Researcher: The target is the sensor histidine kinase TmoS from Planctomycetia, or possibly one domain of it: MSAIDLPMIKLPAPAPKSRRAKHEVLWVDDDPNLTAAYARRLLRRSFHVTPASDGMQGYWLTLMNRPDVIVTDLRMPRWEGQDLLECLQENQATAGIPTIVLSGYANQAKGYGLAAKNVVAVLQKPVDFKVLEAVLRRCVS

The starting minibinder is: MERLRKALRELQEVYDEIERKLNSGKKFSEEEVQRMFRKFFEAYHRFSAEARKARAIAYTEEVRRAEKRAFEILVGSYGLYEDWKRKAAQ

Computed backbone of the complex, before any changes:
């Protein structure tokens, strides 16, 4: 028997994966309605979106599911003086996952691009879907 | 393999400590819980580093079992966190 002999706790399931989805996106944002709207549109474009409502949840899901790309809101709360981007950089298994940062103001996010090598784009909210898809395609090609 | 086994033991011990605390009936602040799981992530990363080293020498069945066990602990820890969040929201 496993050393963890607990009843199976039902974890929040990632969004159902389409048989046609070829790319896994982790989307970290505390607005579930916005995330769900993008997830529906992206699924039709072969991207399966797993939502995370906070940075710690996002980090667990990154470790467990190893997404192809991460989309994260810049304004996510820190934990113990650290944020999701810092955690991703500290672990070799996650440091190579391309990350797209969403920001209310592009100028605020420039520092993140310089500090985190795997941040491949900073997009200003509200994000044009065509732009988002194009950047996602670049991350997974 | 001795370092890998040690890292796995330490990961299990951190998991067990968090489980005991969160099931104790005591209430913990969000900051306290975040600190508990920060320690967990640190232990998990130490395990991952040792597993990578062991894999580079030889990807044996023992290494595969240790990796599987650590992944089960990781999944369990996420369950503890999500359960705490649900209770805290009530």
């Amino acid at each position: 028997m496993s050393a963890i002999d607990l009843p199976m706790i039902k974890l929040p399931a990632p969004a159902p994966k389409s048989r046609r989805a070829k790319h896994e996106v982790l989307w970290v944002d505390d607005d579930p309605n916005l995330t769900a709207a993008y997830a529906r549109r992206l699924l039709r474009r072969s991207f399966h979106v797993t939502p995370a409502s906070d940075g710690m949840q996002g980090y667990w899901l990154t470790l467990m599911n190893r997404p192809d790309v991460i989309v994260t809101d810049l304004r996510m709360p820190r934990w113990e003086g650290q944020d999701l981007l810092e955690c991703l950089q500290e672990n070799q298994a996650t440091a190579g996952i391309p990350t797209i940062v969403l920001s209310g103001y592009a100028n605020q996010a420039k520092g993140y691009g310089l500090a985190a090598k795997n941040v491949v784009a900073v997009l200003q909210k509200p994000v044009d879907f065509k732009v988002l898809e194009a950047v996602l395609r670049r991350c997974v090609s | 393999m001795e370092r890998l086994r040690k890292a796995l033991r330490e990961l299990q011990e951190v998991y067990d400590e968090i489980e005991r605390k969160l099931n104790s009936g005591k209430k913990f602040s969000e900051e306290e819980v975040q600190r508990m799981f920060r320690k967990f992530f640190e232990a998990y990363h130490r395990f991952s580093a040792e597993a990578r080293k062991a894999r580079a020498i030889a990807y044996t069945e023992e290494v595969r079992r240790a990796e599987k066990r650590a992944f089960e602990i990781l999944v369990g820890s996420y369950g503890l966190y999500e359960d705490w969040k649900r209770k805290a929201a009530q």

Modeller: Every structure and binding change here is a computational prediction, not an observation.

Researcher: Would you expect the binder mutations F37→I, H45→V and Y78→L to destabilise the complex?

Modeller: Yes, it is likely much less stable, with no reliable pose. Originally, F37 rests on target M56 and W60, and H45 hydrogen-bonds to target Y59 and N91. Y78 bonds to target Q57 and lies against P12, W60, L61 and M64. The replacement side chains cannot hydrogen-bond, but blame can't be assigned individually.

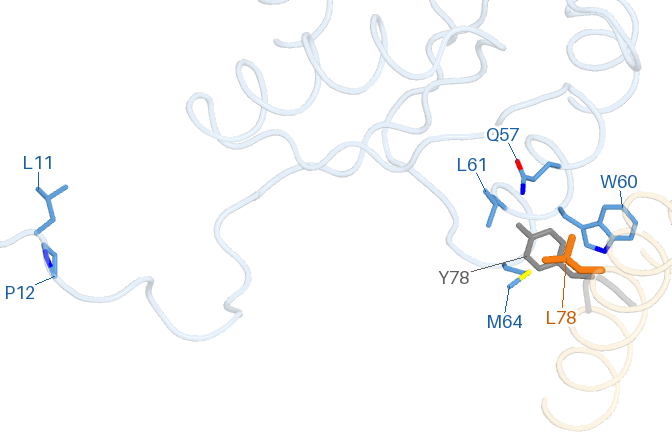
Y78→L near target Q57, W60, L61 and M64, with the old side chain gray, the new one orange and target residues blue. These views use one predicted model apiece and draw its polar contacts as dashes; the discussion ignores those that don't recur across predictions.

Researcher: Does S77→T improve binding, or is it a liability?

Modeller: It's predicted to be a severe liability, leaving the pose uncertain. S77, on the binder's third helix, hydrogen-bonds to target W60. Threonine keeps the hydroxyl, so its extra methyl may crowd that spot.

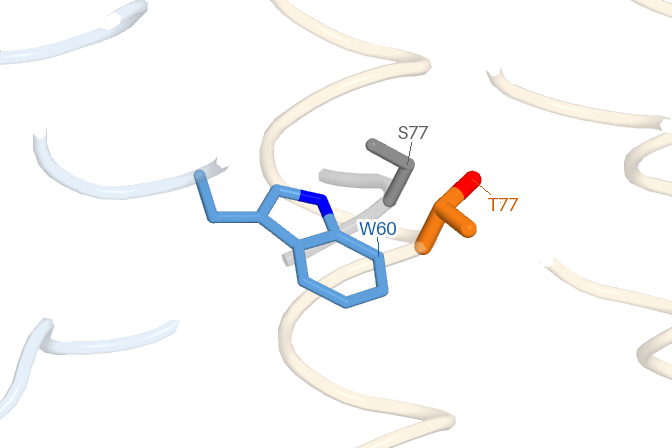
S77→T beside target W60.

Researcher: Is F37→V a gain-of-affinity substitution?

Modeller: Yes, predicted affinity improves, and this becomes the working design. From the second helix, valine touches target M56 and W60 just as phenylalanine does. The contacts don't explain the gain, though a smaller hydrophobic group may let the helix sit more comfortably.

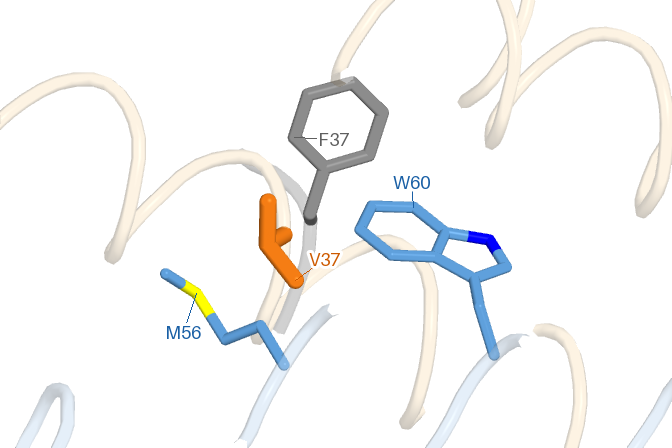
F37→V beside target M56 and W60.

Researcher: Do Q12→Y, F71→P and E82→W make this a weaker binder?

Modeller: Yes, much weaker in the prediction, with no dependable placement. Q12 has no lasting target contact, F71 leans on target M64, and E82 hydrogen-bonds to target Q57. Proline could disrupt the third helix, though the other mutations may contribute.

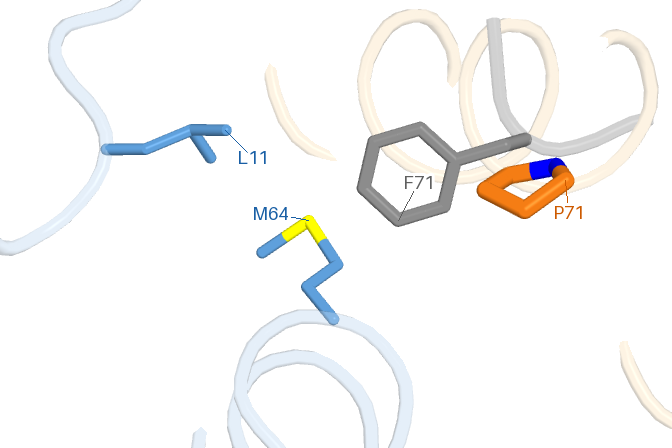
F71→P, overlaid on the earlier pose, near target L11 and M64.

Researcher: Hypothetically, would R69→K, S77→Q and K85→E make binding worse or better?

Modeller: Far worse, the model suggests, and it finds no convincing pose. R69 only grazes target S2, but S77 bonds to target W60, while K85 bonds to target S53 and forms a salt bridge with D54. Glutamate could repel that aspartate, and glutamine may be too long beside W60.

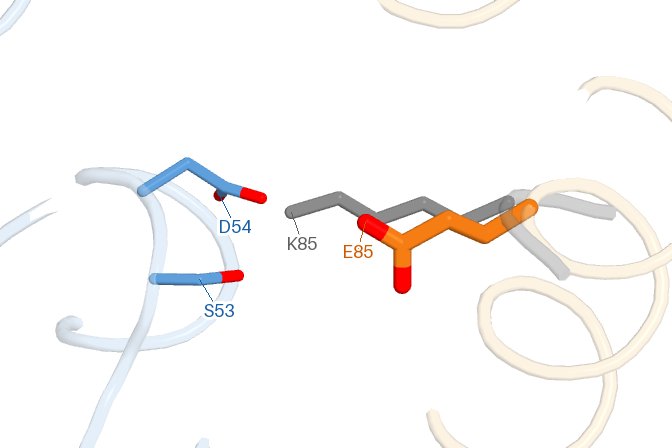
K85→E, overlaid on the earlier pose, near target S53 and D54.

Researcher: Briefly: K26→E and binding?

Modeller: Essentially no predicted effect, so K26 stays. Neither side chain on this binder loop holds a target contact, which probably explains the tolerance. Binder F41 picks up target W79, without evident benefit.

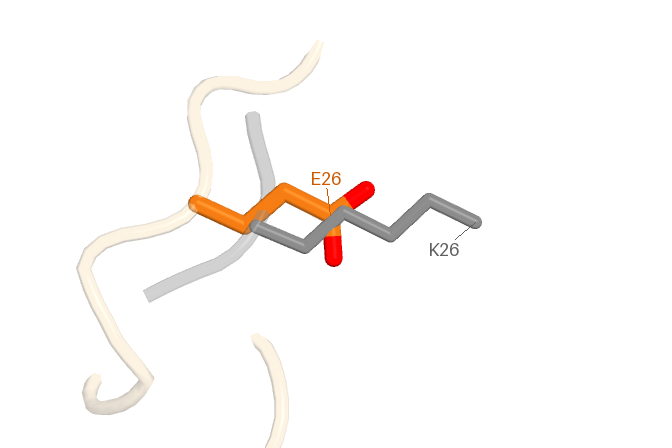
K26→E, with no target residue close enough to draw.

Researcher: Would you expect Y44→D, E82→Q and K85→L to destabilise the complex?

Modeller: Yes, it is likely strongly destabilised. Position 44 nearly loses target L63, and 82 gives up its hydrogen bond to target Q57. L85 touches target R78 instead of bonding to S53 and D54. The binder shifts, loosening its R35 and R38 from target E80 and Q82. A new salt bridge from binder E30 to target R78 apparently cannot compensate.

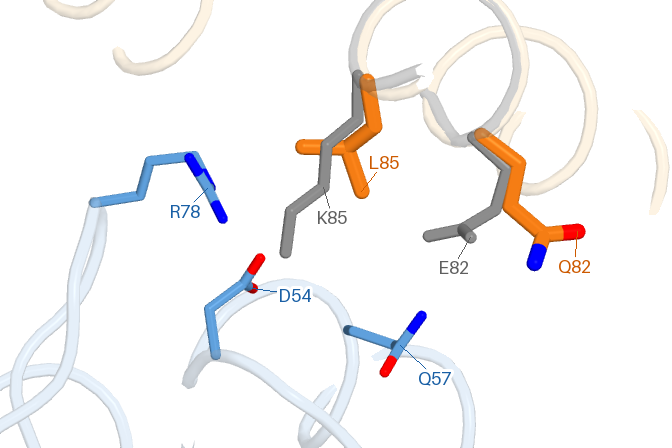
K85→L and E82→Q near target D54, Q57 and R78, with the old binder overlaid on the new pose.

Researcher: Is E72→Y a help to binding or a liability?

Modeller: A major predicted liability, with no trustworthy pose. E72, on the third helix, has no stable target contact, so the contacts don't explain this.

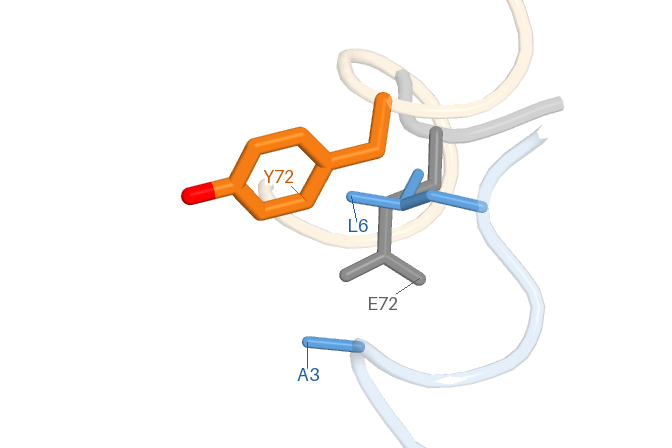
E72→Y near target A3 and L6.

Researcher: Do F41→L, L74→I and Y78→A bring a gain in affinity?

Modeller: No, predicted affinity falls sharply and the pose is unresolved. All three original residues press on target W60. F41 also covers target Y59 and L63, L74 covers L63 and M64, and Y78 reaches Q57, L61 and M64. Removing two rings and reshaping the leucine probably hollows out this hydrophobic core.

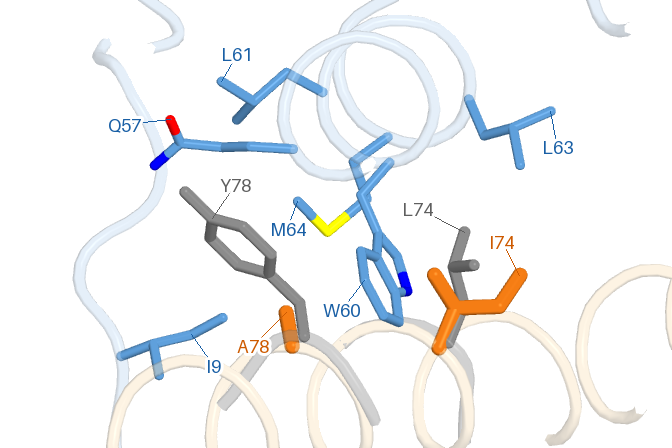
Y78→A and L74→I, overlaid on the earlier pose, near target Q57, W60, L61, L63 and M64.

Researcher: I was wondering whether R3→G weakens the binder.

Modeller: Not weaker, just about equivalent in the prediction, and it isn't kept at this step. Position 3, at the start of the first helix, has no regular target contact either way.

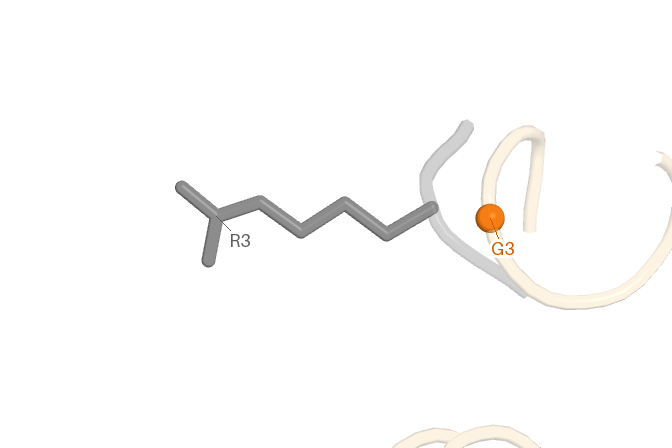
R3→G, with no target residue within drawing range.

Researcher: Would I73→V make binding worse or better?

Modeller: Neither, by the model's estimate, so I73 remains. Although it neighbours L74 on the third helix, neither isoleucine nor valine here consistently meets the target.

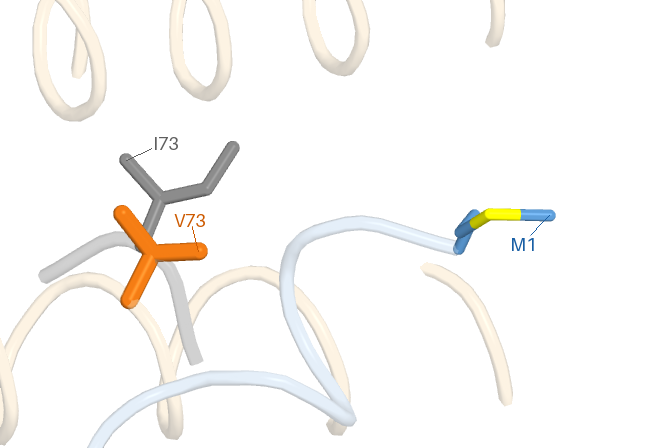
I73→V with target M1.

Researcher: Briefly: Q34→G, F40→Y and D83→R?

Modeller: They improve predicted binding, and all three join the working design. Q34 rests on target M56 and W79, whereas glycine only brushes them and E80. Y40 settles against target W60, which F40 scarcely reaches. Position 83 stays out of contact. The pose shifts and binder F41 gains target W79. Less bulk at 34 may let the rings seat better, but no mutation is isolated.

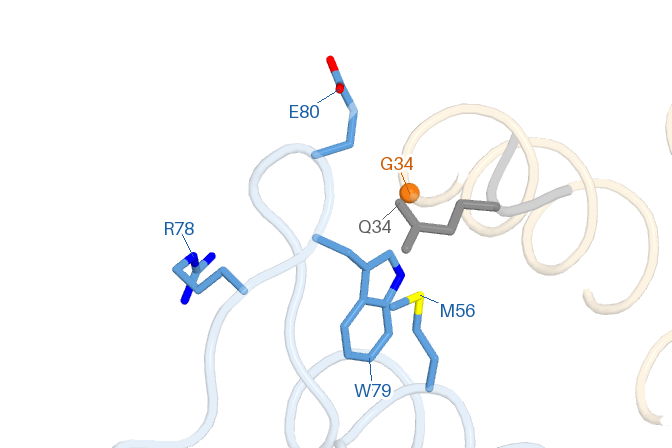
Q34→G near target M56, R78, W79 and E80.

Researcher: Would you expect R3→G, R69→K and F71→K to destabilise the complex?

Modeller: No, it is likely stabilised, and all three carry forward. Positions 3 and 69 make no sustained target contact before or after, and lysine at 71 only skims target M64, where phenylalanine packs. The contacts don't account for the gain. R3→G alone was neutral earlier, which tentatively points to the other two.

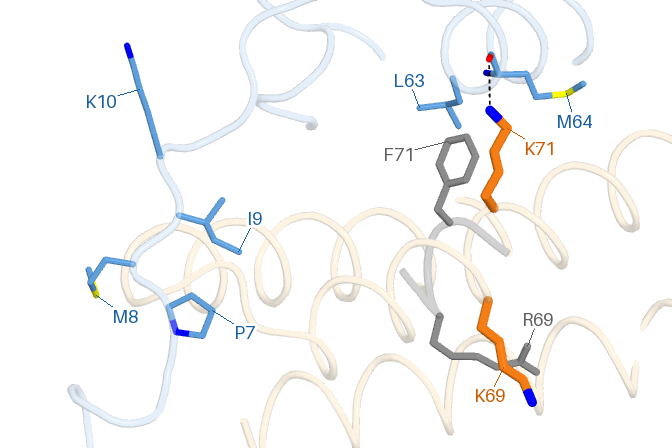
F71→K and R69→K near target P7, M8, I9, K10, L63 and M64.

Researcher: Do R38→I, F41→L and Y81→V improve binding, or are they a liability?

Modeller: A serious predicted liability, with no credible pose. R38 hydrogen-bonds to the backbone of target E80 and lies along Q82. F41 spans target M56, Y59, W60 and W79. Y81 bonds to target D54 and touches M56, Q57 and W60. Shorter aliphatic side chains presumably lack both the reach and the polar groups.

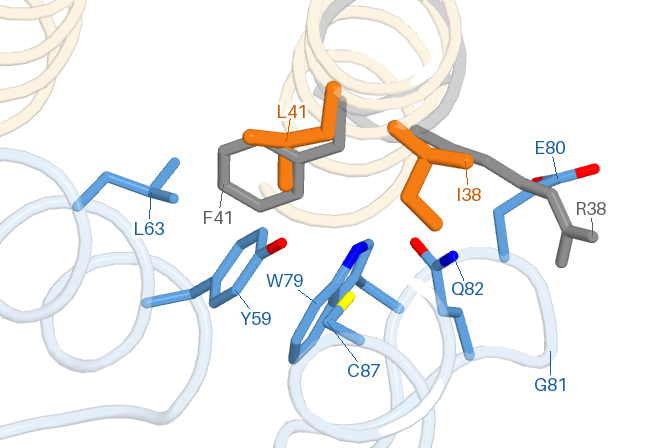
F41→L and R38→I, overlaid on the earlier pose, near target Y59, L63, W79, E80 and Q82.

Researcher: Is Y78→D a gain-of-affinity substitution?

Modeller: No, it greatly reduces predicted affinity, and the placement becomes doubtful. Tyrosine bonds to target Q57 while covering W60, L61 and M64. Aspartate would put a short, charged group against that greasy patch. This single mutation suggests that losing Y78 also mattered in the earlier combinations.

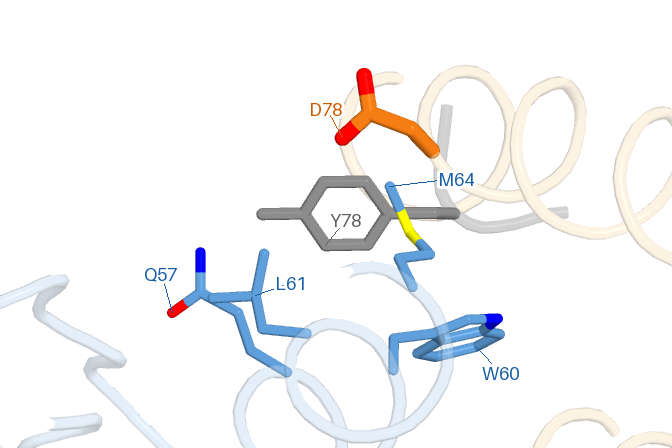
Y78→D, overlaid on the earlier pose, near target Q57, W60, L61 and M64.

Researcher: Might you tell me if R38→H makes a weaker binder?

Modeller: Yes, a far weaker one as modelled. Histidine hardly reaches target W79 and E80, losing arginine's backbone hydrogen bond and its contact with Q82. The binder moves, so its F41 leaves target M56 and its S48 no longer bonds to target N91. Arginine's length and hydrogen-bond donors seem to anchor this loop.

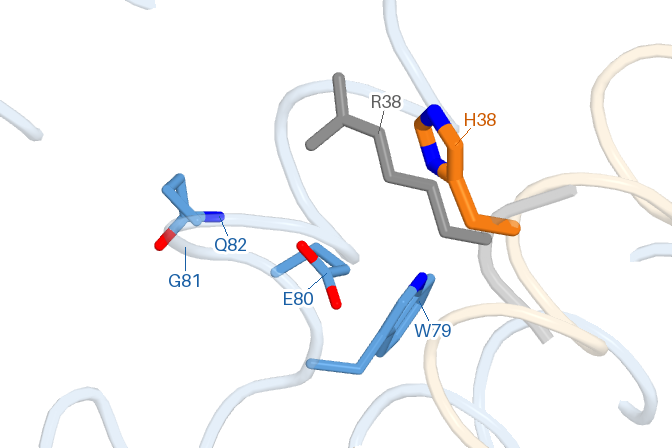
R38→H near target W79, E80, G81 and Q82.

Researcher: Hypothetically, would L74→F be worse or better for binding?

Modeller: Much worse, according to the prediction. Phenylalanine still meets target W60, L63 and M64, but the pose shifts. Binder F41, Y44 and H45 lose their packing on target M56, L63 and N91, respectively. The larger ring may wedge the second helix away.

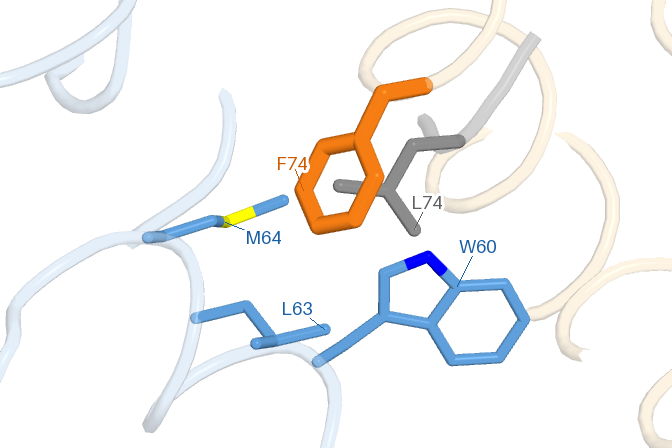
L74→F against target W60, L63 and M64.

Researcher: Briefly: R55→D, I57→A and Y81→W?

Modeller: They badly impair predicted binding. Binder positions 55 and 57 stay off the interface. Tryptophan at 81 keeps target M56 and W60 but loses Q57 and the hydrogen bond to D54. The binder shifts, its R35 and R38 release target E80, and its E30 pairs with target R78. Losing tyrosine's hydroxyl is a plausible cause, though not an isolated one.

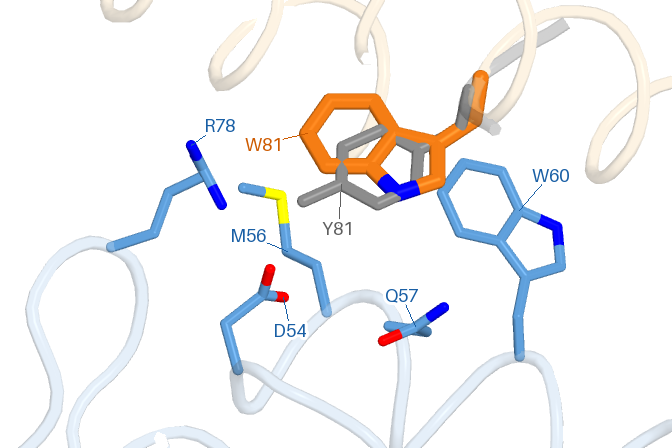
Y81→W near target D54, M56, Q57, W60 and R78.

Researcher: Would you expect R38→L, R55→E and I57→W to destabilise the complex?

Modeller: Yes, likely by a wide margin. Leucine rests on target W79 instead of holding E80 and Q82, while binder positions 55 and 57 again make no firm contact. Binder R35 loses target E80, S48 its bond to target N91, and Y81 its packing on target D54. Binder E30 again pairs with target R78. As with histidine, the missing arginine is the likeliest explanation.

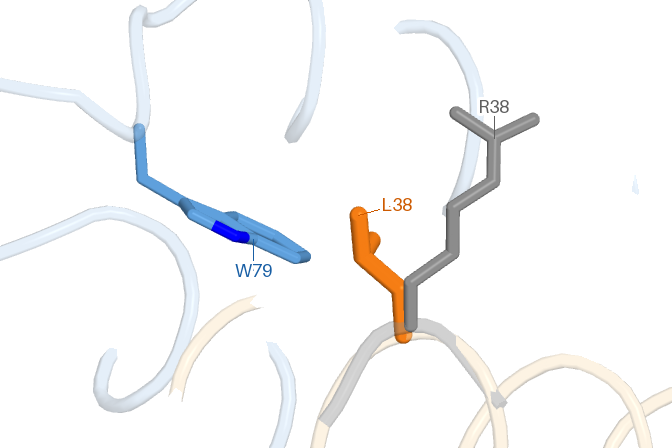
R38→L beside target W79, with the old binder overlaid on the new pose.

Researcher: Which design is best overall?

Modeller: The working design carrying R3→G, Q34→G, F37→V, F40→Y, R69→K, F71→K and D83→R. It is predicted to bind far better than the start, with a confidently modelled interface: MEGLRKALRELQEVYDEIERKLNSGKKFSEEEVGRMVRKYFEAYHRFSAEARKARAIAYTEEVRRAEKKAKEILVGSYGLYERWKRKAAQ

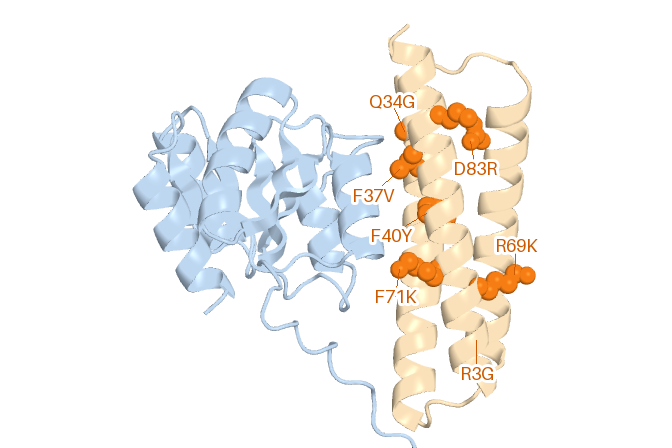
The final complex, with the target pale blue, the binder pale orange and side chains that differ from the start as orange spheres.

Researcher: What does this target want from a binder?

Modeller: The predictions favor close hydrophobic packing around target W60 and its neighbours M56, Y59, L63 and M64, supplied by the binder's second and third helices. That means a compact valine at 37, aromatics at 40, 41 and 44, leucine at 74, and a small serine at 77 to hydrogen-bond to W60. Tyrosines at 78 and 81 both pack and bond, to target Q57 and D54 respectively.

Around that core, they favor arginine at 38 for the target's E80 backbone and lysine at 85 for target S53 and D54. Binder H45, S48, R52 and E82 add hydrogen bonds to target Y59, N91, Q92 and Q57. Support is firmest at 37, 38, 74, 77 and 78, where single mutations isolate the effect.

They disfavor extra bulk at 74 or 77, aspartate at 78, a shorter side chain at 38 and, for unclear reasons, tyrosine at 72. A salt bridge to target R78 appears a poor trade for the existing contacts, as it accompanies only large predicted losses.